The surface this nanobody covers runs from a short helix, across a loop bearing a leucine and a phenylalanine, to a strand rich in charged side chains. It belongs to a thioredoxin family protein from Bacillaceae.

Target sequence: MEPLLVHSLDELETFLASHETKAIYISQENCSVCHALWPQVHPLFEQASIPLAKVDATQVKEIAGKFLVFTVPTIIVLKGDREEIRESRFIQVAKLAEDLRRLSK

Starting nanobody: QVQLQESGGGLVQAGGSLRLTCALSERNFNNYVMGWFRQPPGKEREFVASLDLRDDIPHYTDSVKGRFTISRDNAENTLYLQMNSLKTEDTAVYYCAALRITGDRRRATKGYWGQGTQVTVSS

Modelled complex:
């Protein structure tokens, strides 16, 4: 499942409402770490069949307040309204992959 | 229960300064990322600045870099936002926020907001 590129709060809310288990990857254009990490992360969600939205916090300014995001990159995995996984800054890709497999069970 | 209390808002002329204060009621102050958000009139709440209390690494939104400084006082369990060279577009309600980084997962207490303090910058 290809990631959704989100450009507005309305698109984000539609995405969140459309899926029980879903993830958001919060990034910014001038974040080199975010851009380097993205290709390591998005295939994990595709492999786990977890819908993923990539959100640019500069374009969707509401996201930081909505999800209490202090830094980028931040990855949040939700079931319904509950946060099951939250990772920021020094994201360990192998651990994230393991955690996603546990959620799928 | 974790509580955040902001203070230091007010009315100031453009070019002026204010210092916002946020007191955290939790004894283990160093287990948080804390920061400031603001809600300008008629707009959504937006990120301003944060400080990771584990290593004191700050982050700022671009519009405040060089003008605002985030810092903390461990003895007082207090976060500060020093706002210099204020502009009319800095007018907003400023909210302190905290996110627990470590410890047990506590689904009901994961993130915390203060009640807000008004900052008004007149031309």
């Amino acid at each position: 499942m290809e990631p959704l590129l989100v450009h507005s709060l309305d698109e984000l809310e539609t995405f969140l409402a459309s899926h029980e288990t879903k993830a958001i990857y919060i990034s910014q254009e001038n974040c080199s770490v975010c851009h380097a990490l993205w290709p390591q992360v998005h295939p994990l969600f595709e492999q786990a069949s977890i819908p993923l939205a990539k959100v640019d916090a500069t374009q969707v300014k509401e996201i930081a307040g909505k999800f209490l995001v202090f830094t980028v990159p931040t990855i949040i995995v939700l079931k319904g309204d509950r946060e099951e996984i939250r990772e920021s800054r020094f994201i360990q890709v192998a651990k994230l992959a393991e955690d996603l497999r546990r959620l799928s069970k | 229960q974790v509580q955040l209390q902001e203070s230091g808002g007010g009315l100031v002329q453009a070019g002026g300064s204010l210092r916002l204060t946020c007191a955290l009621s939790e004894r283990n102050f160093n287990n948080y990322v804390m920061g400031w958000f603001r809600q300008p009139p008629g707009k959504e709440r937006e990120f301003v600045a944060s400080l990771d209390l584990r290593d004191d690494i700050p982050h700022y939104t671009d519009s405040v870099k060089g003008r605002f400084t985030i810092s903390r006082d461990n003895a007082e369990n207090t976060l500060y936002l020093q706002m210099n060279s204020l502009k009319t577009e800095d007018t907003a309600v400023y909210y302190c926020a905290a996110l627990r980084i470590t410890g047990d997962r506590r689904r009901a207490t994961k993130g915390y907001w203060g009640q807000g303090t008004q900052v008004t910058v007149s031309s």

We number each chain sequentially, without an antibody numbering scheme. Every structure and outcome here comes from computational prediction, and none is measured.

At the start, the target's Phe70 is surrounded by the binder's Val33, Phe37, Phe47, Ser50, Ala97 and Leu99. The binder's Phe37, Leu99 and Trp113 also cover target Leu68. In CDR2, His59 rests against target Thr71, while Asp52 and Asp55 form salt bridges with target Arg89. All mutations are in the binder, and each variant is built on, and compared with, the best design so far.

## Variant 1

We begin with Asp55Tyr in CDR2, plus Arg106Tyr and Ala108Gly in CDR3. Predicted binding is reduced. Tyr55 gives up the salt bridge and only brushes target Arg89, while Tyr106 and Gly108 gain just glancing contacts. The binder's His59 also leaves target Thr71, and Trp113 leaves target Gly65. These losses probably outweigh the gains.

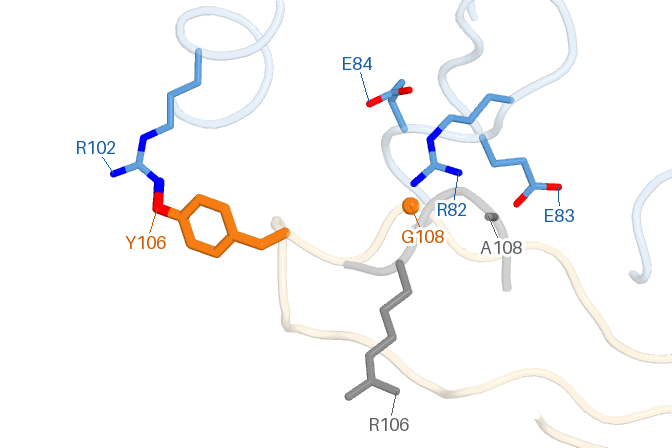
Arg106Tyr and Ala108Gly near target Arg82, Glu83, Glu84 and Arg102, with the old binder laid onto the new pose, old side chains gray, new ones orange and target residues blue. Here and below, any dashes link polar atoms that lie close in one sampled model; the text counts only contacts that most of the models share.

## Variant 2

With Asp52Glu, Asp55Ser and Ala98Asn, predicted binding is sharply reduced. The complex cannot be modelled reliably, so we can reason only from the old contacts. Both aspartates paired with target Arg89, and lengthening one while neutralizing the other may disrupt that arrangement. Asn98 could also contribute.

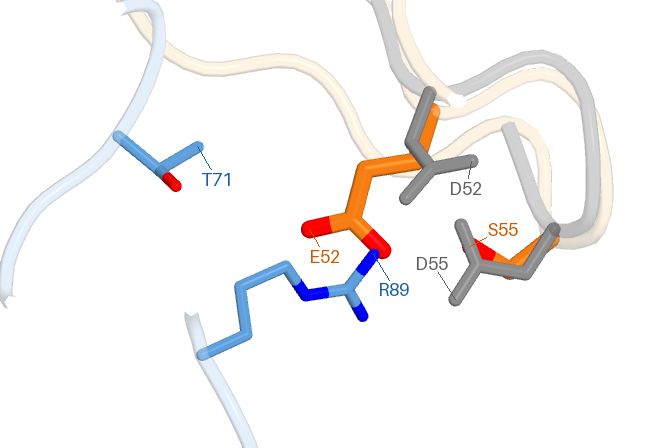
Asp52Glu and Asp55Ser, overlaid on the earlier pose, beside target Thr71 and Arg89.

## Variant 3

Next come Ser50Phe, Asp52Lys and Ala97Trp. Predicted binding is greatly reduced, and no dependable structure emerges. Two small residues against target Phe70 become large aromatics, which may crowd it out. Lys52 also puts a positive charge where an acid paired with target Arg89.

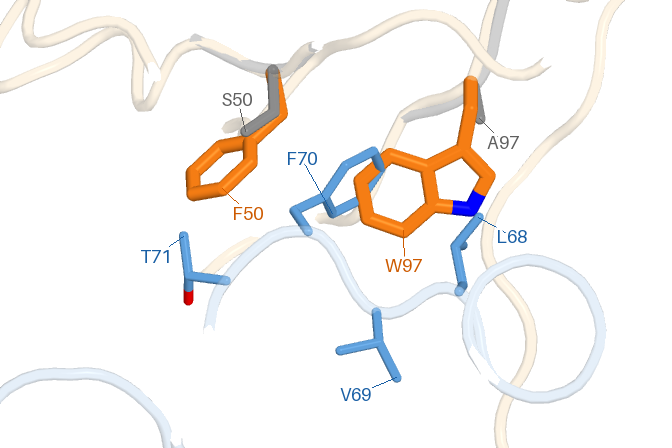
Ala97Trp and Ser50Phe, overlaid on the earlier pose, with target Leu68, Val69, Phe70 and Thr71.

## Variant 4

Lys110Tyr, alone in CDR3, reduces predicted binding. Neither the lysine nor the tyrosine makes lasting contact with the target, so the contacts don't explain this result.

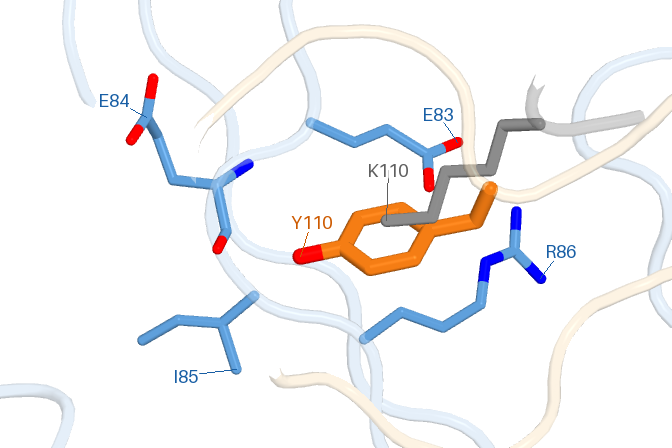
Lys110Tyr, shown with target residues Glu83 through Arg86.

## Variant 5

Combining Asp55Asn, Leu99Ile and Tyr112Leu leaves predicted binding strongly reduced, with an uncertain pose. Asparagine lacks the charge that paired with target Arg89. Isoleucine branches closer to the backbone than leucine and may fit differently against target Leu68, Phe70 and Arg86. Tyr112 only grazed the target. We cannot separate the three effects.

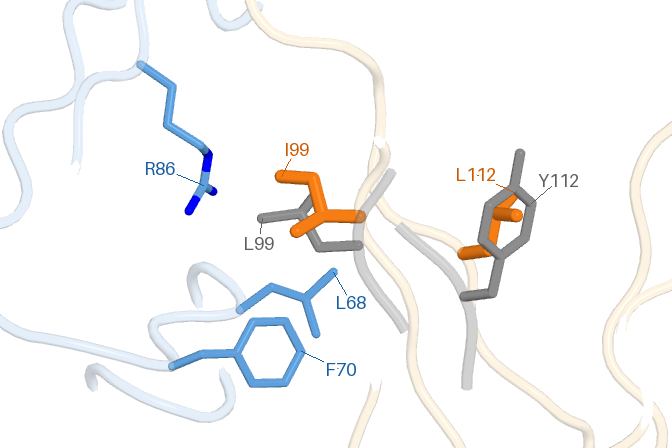
Leu99Ile and Tyr112Leu near target Leu68, Phe70 and Arg86.

## Variant 6

Asp55Glu keeps the negative charge and adds one methylene group. Predicted binding is greatly reduced, and the binder has no trustworthy placement. Because this mutation comes alone, we learn that charge is not enough here. The salt bridge with target Arg89, or the shape of CDR2, seems to depend on aspartate's shorter reach.

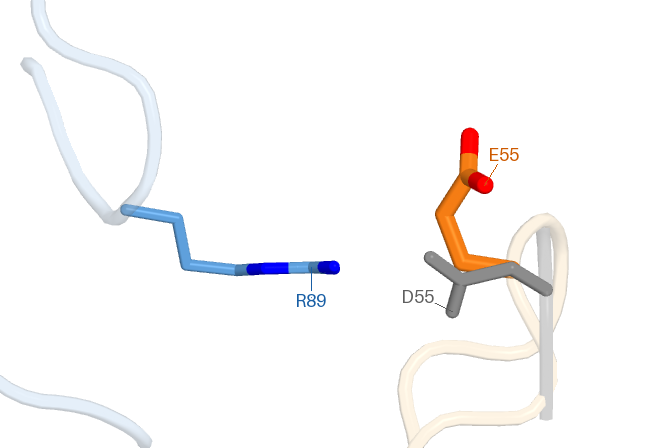
Asp55Glu, overlaid on the earlier pose, next to target Arg89.

## Variant 7

For Ser50Phe with Asp55Tyr, predicted binding is heavily reduced. Tyrosine cannot keep the salt bridge to target Arg89, and phenylalanine may take space that target Phe70 needs. Tyr55 still allowed a defined complex in variant 1, whereas this variant has none. That casts suspicion on Phe50 without isolating it.

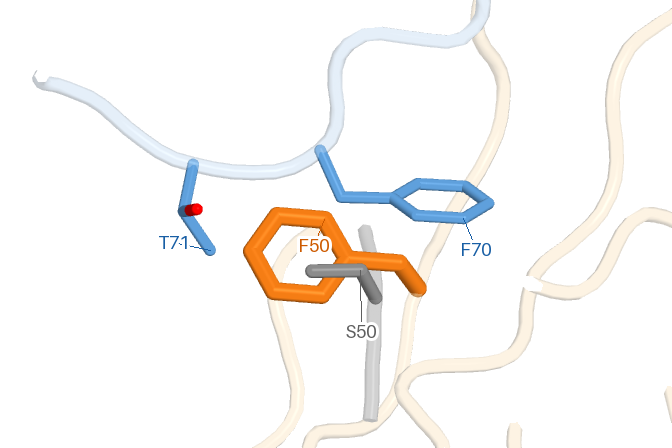
Ser50Phe beside target Phe70 and Thr71.

## Variant 8

Now we take Asp52Tyr, His59Phe and Ala98Phe. Predicted binding is improved, and all three are carried forward. Tyr52 trades a salt bridge for packing against target Thr71 and Arg89, and an aromatic ring is well suited to lying along an arginine. Phe59 keeps the Thr71 contact, while Phe98 stays at the fringe.

The binder's Arg54 no longer sits close to target Arg89, which may ease repulsion, although Ala97 loses its packing on target Phe70. This variant alone cannot tell us which mutation helps.

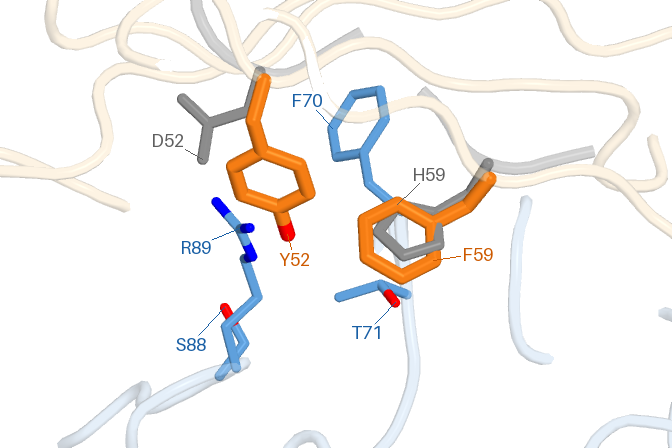
Asp52Tyr and His59Phe with target Phe70, Thr71, Ser88 and Arg89.

## Variant 9

Asp56Asn joins Lys110Tyr, and predicted binding is markedly reduced, with no reliable model of the complex. Neither original residue held a stable contact with the target, so the cause is unclear. Lys110Tyr was already unfavorable alone in variant 4.

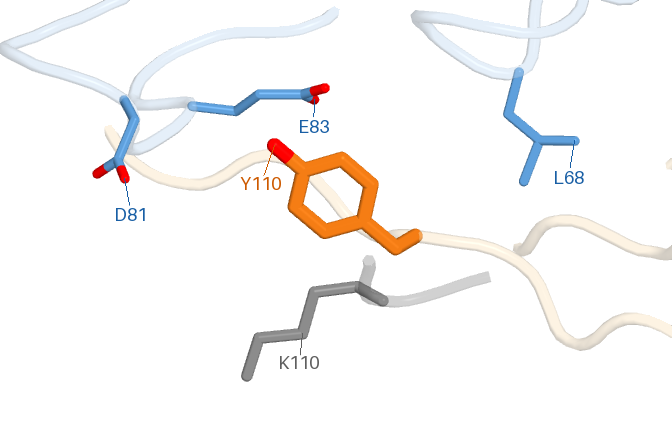
Lys110Tyr, overlaid on the earlier pose, with target Leu68, Asp81 and Glu83.

## Variant 10

Phe98Ala restores the starting residue, and Ile101Val trims a CDR3 side chain. The pair improves predicted binding and becomes part of the best design so far. Position 98 still only skims target Leu68 and Phe70, and position 101 has no persistent contact. Elsewhere, the binder's Ala97 regains target Phe70 and Ile57 settles against target Arg89. The benefit looks indirect, and either mutation could be responsible.

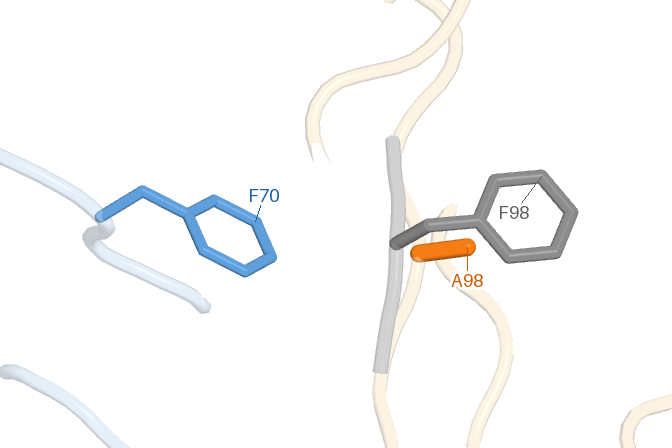
Phe98Ala near target Phe70.

## Variant 11

Under Val33Leu, Phe59Leu and Ala98Tyr, predicted binding is severely reduced, and the pose is unresolved. Leu33 adds bulk in CDR1 against target Phe70, and Leu59 removes the ring that met target Thr71. Position 98 accommodated phenylalanine in variant 8, so size there is not an obvious explanation.

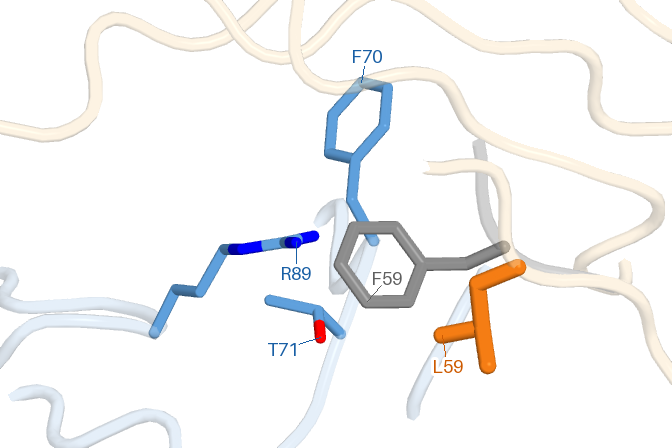
Phe59Leu with target Phe70, Thr71 and Arg89.

## Variant 12

Thr102Ile leaves predicted binding essentially unchanged. This CDR3 position has no consistent target contact before or after, so the added hydrophobic surface apparently has nothing to cover. Threonine stays.

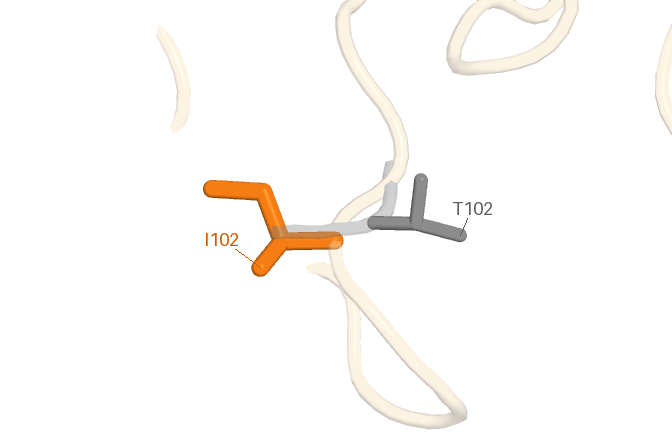
Thr102Ile, with no target residue close enough to draw.

## Variant 13

With Leu99Met, predicted binding is improved, and we carry the methionine forward. It touches the same target residues as leucine: Leu68, Phe70 and Arg86. Its flexible, unbranched chain may simply fit among them more comfortably. The binder's Arg105 also gains a salt bridge with the target's Asp99, so a shift in CDR3 may supply part of the benefit.

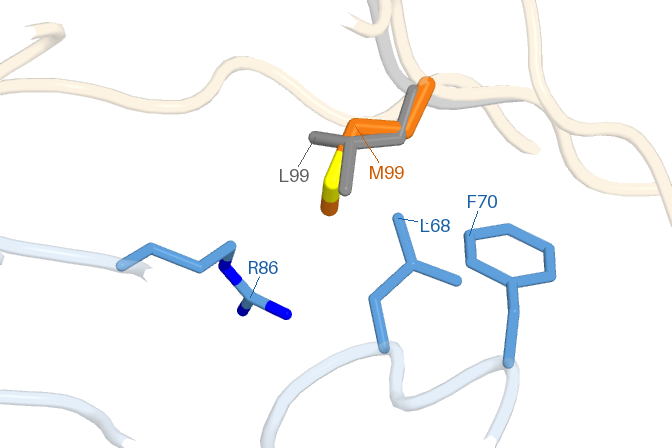
Leu99Met among target Leu68, Phe70 and Arg86.

## Variant 14

After Ala108Leu and Tyr112Lys, predicted binding is about the same. Ala108 grazed target Glu83, whereas Leu108 packs against target Glu84 and Ile85. Position 112 remains in light contact with target Leu68. The extra packing brings no net gain in this pairing, and neither mutation is kept.

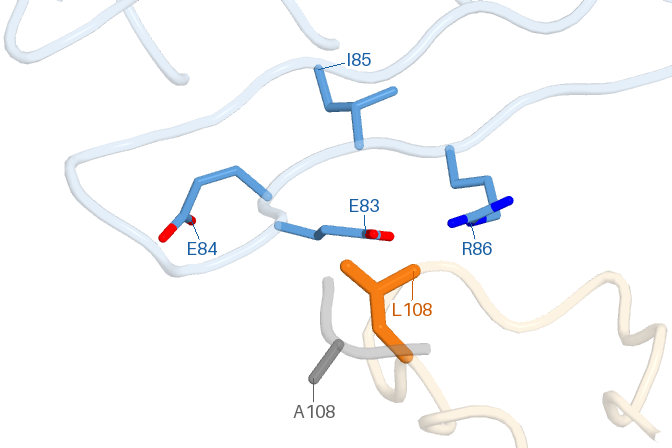
Ala108Leu along target residues Glu83 through Arg86.

## Variant 15

Here we have Gly35Ile in CDR1 and Ala108Glu in CDR3. Predicted binding is drastically reduced, and no credible complex is found. Gly35 lies just within reach of target Phe70, so a side chain there may intrude on the ring's space. Glu108 would also bring a negative charge near target Glu83. Either could be the problem.

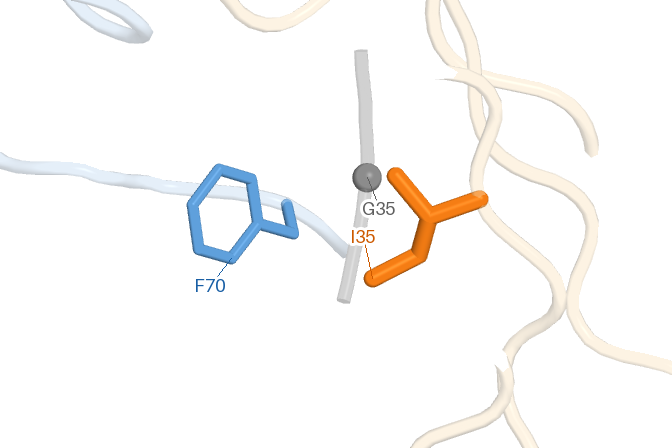
Gly35Ile next to target Phe70.

## Variant 16

Ser50Val and Phe59Ile together greatly reduce predicted binding, leaving the binder's position in doubt. In the best design so far, Ser50 both packs against target Phe70 and hydrogen-bonds to its backbone. Valine cannot make that side-chain bond, and neither could the phenylalanine tried earlier. Ile59 also removes the ring against target Thr71, so the blame may be shared.

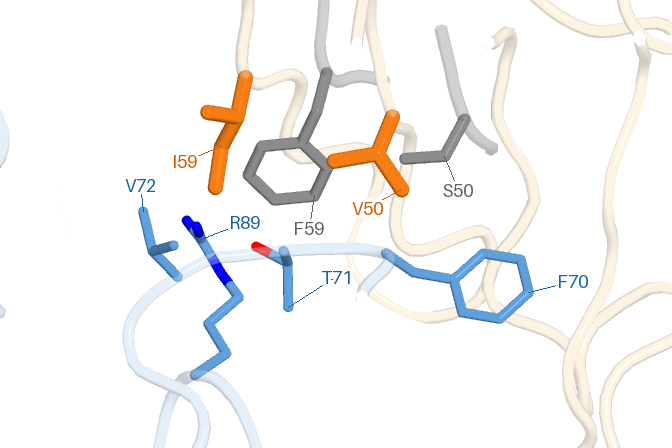
Phe59Ile and Ser50Val with target Phe70, Thr71, Val72 and Arg89.

## Variant 17

Tyr52Asp returns this position to its starting residue, and predicted binding is reduced. Aspartate recovers its salt bridge and still packs against target Arg89, but loses target Thr71. The binder's Arg54 again approaches Arg89, like charge to like charge. This single mutation shows that tyrosine is favored here, probably because it spans two target residues and keeps those arginines apart.

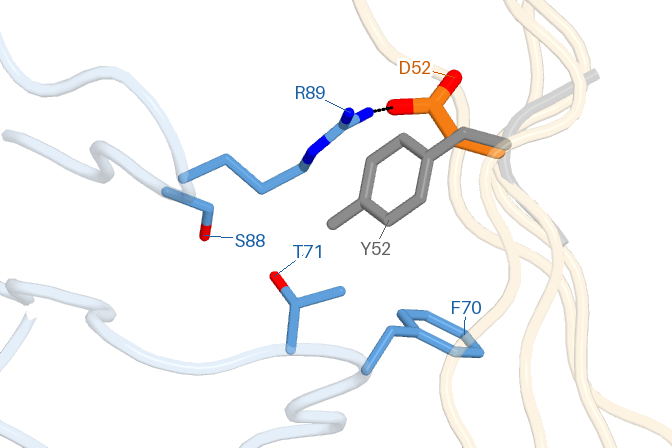
Tyr52Asp with target Phe70, Thr71, Ser88 and Arg89.

## Variant 18

With Met99His and Arg107Lys, predicted binding is reduced. Histidine still meets target Leu68, Phe70 and Arg86, but its rigid, polar ring may suit this largely hydrophobic spot less well. Lys107 lacks the close approach that Arg107 made to target Arg82, while the binder's Arg106 now nears target Arg102. One possible repulsion replaces another, and neither mutation is isolated.

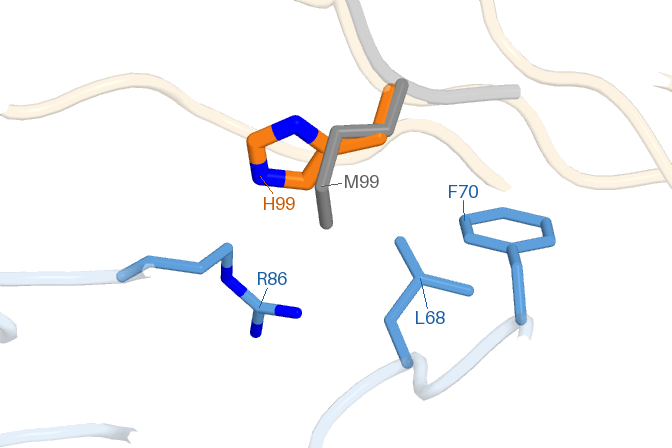
Met99His among target Leu68, Phe70 and Arg86.

## The resulting design

The best design overall is variant 13, which differs from the start by Asp52Tyr, His59Phe, Leu99Met and Ile101Val. Its predicted binding is greatly improved over the starting nanobody, and its interface is modelled with confidence.

Final sequence: QVQLQESGGGLVQAGGSLRLTCALSERNFNNYVMGWFRQPPGKEREFVASLYLRDDIPFYTDSVKGRFTISRDNAENTLYLQMNSLKTEDTAVYYCAAMRVTGDRRRATKGYWGQGTQVTVSS

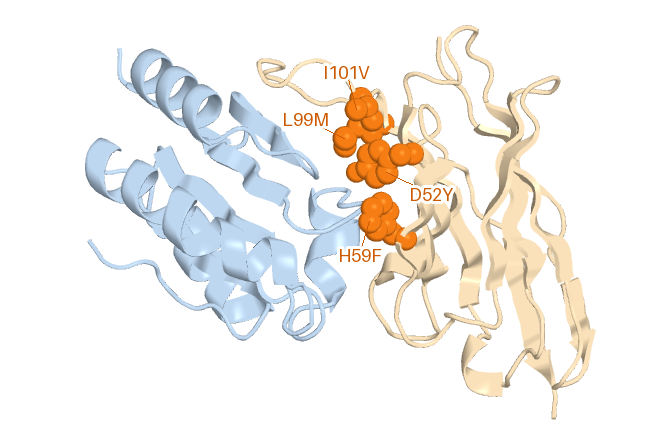
The whole final complex, with the target pale blue, the binder pale orange and side chains that differ from the start as orange spheres.

So what does this target want? The predictions favor a hydrophobic cradle for its Leu68 and Phe70, built from the binder's Val33, Phe37, Phe47, Ala97, Met99 and Trp113. Methionine is preferred to leucine at position 99, and Ser50 adds a hydrogen bond to the target's backbone. Every variant that enlarges position 33, 35, 50 or 97 fares much worse, though always alongside other mutations.

Around target Thr71 and Arg89, the predictions favor tyrosine at binder position 52 and specifically aspartate at 55, with Ile57 packing nearby. An aromatic ring at 59 also appears suitable, on less direct evidence. At the rim, the binder's Arg105 pairs with target Asp99.

The changes to avoid, by these predictions, are crowding target Phe70, replacing the binder's Asp55 even with glutamate, and putting tyrosine at binder position 110.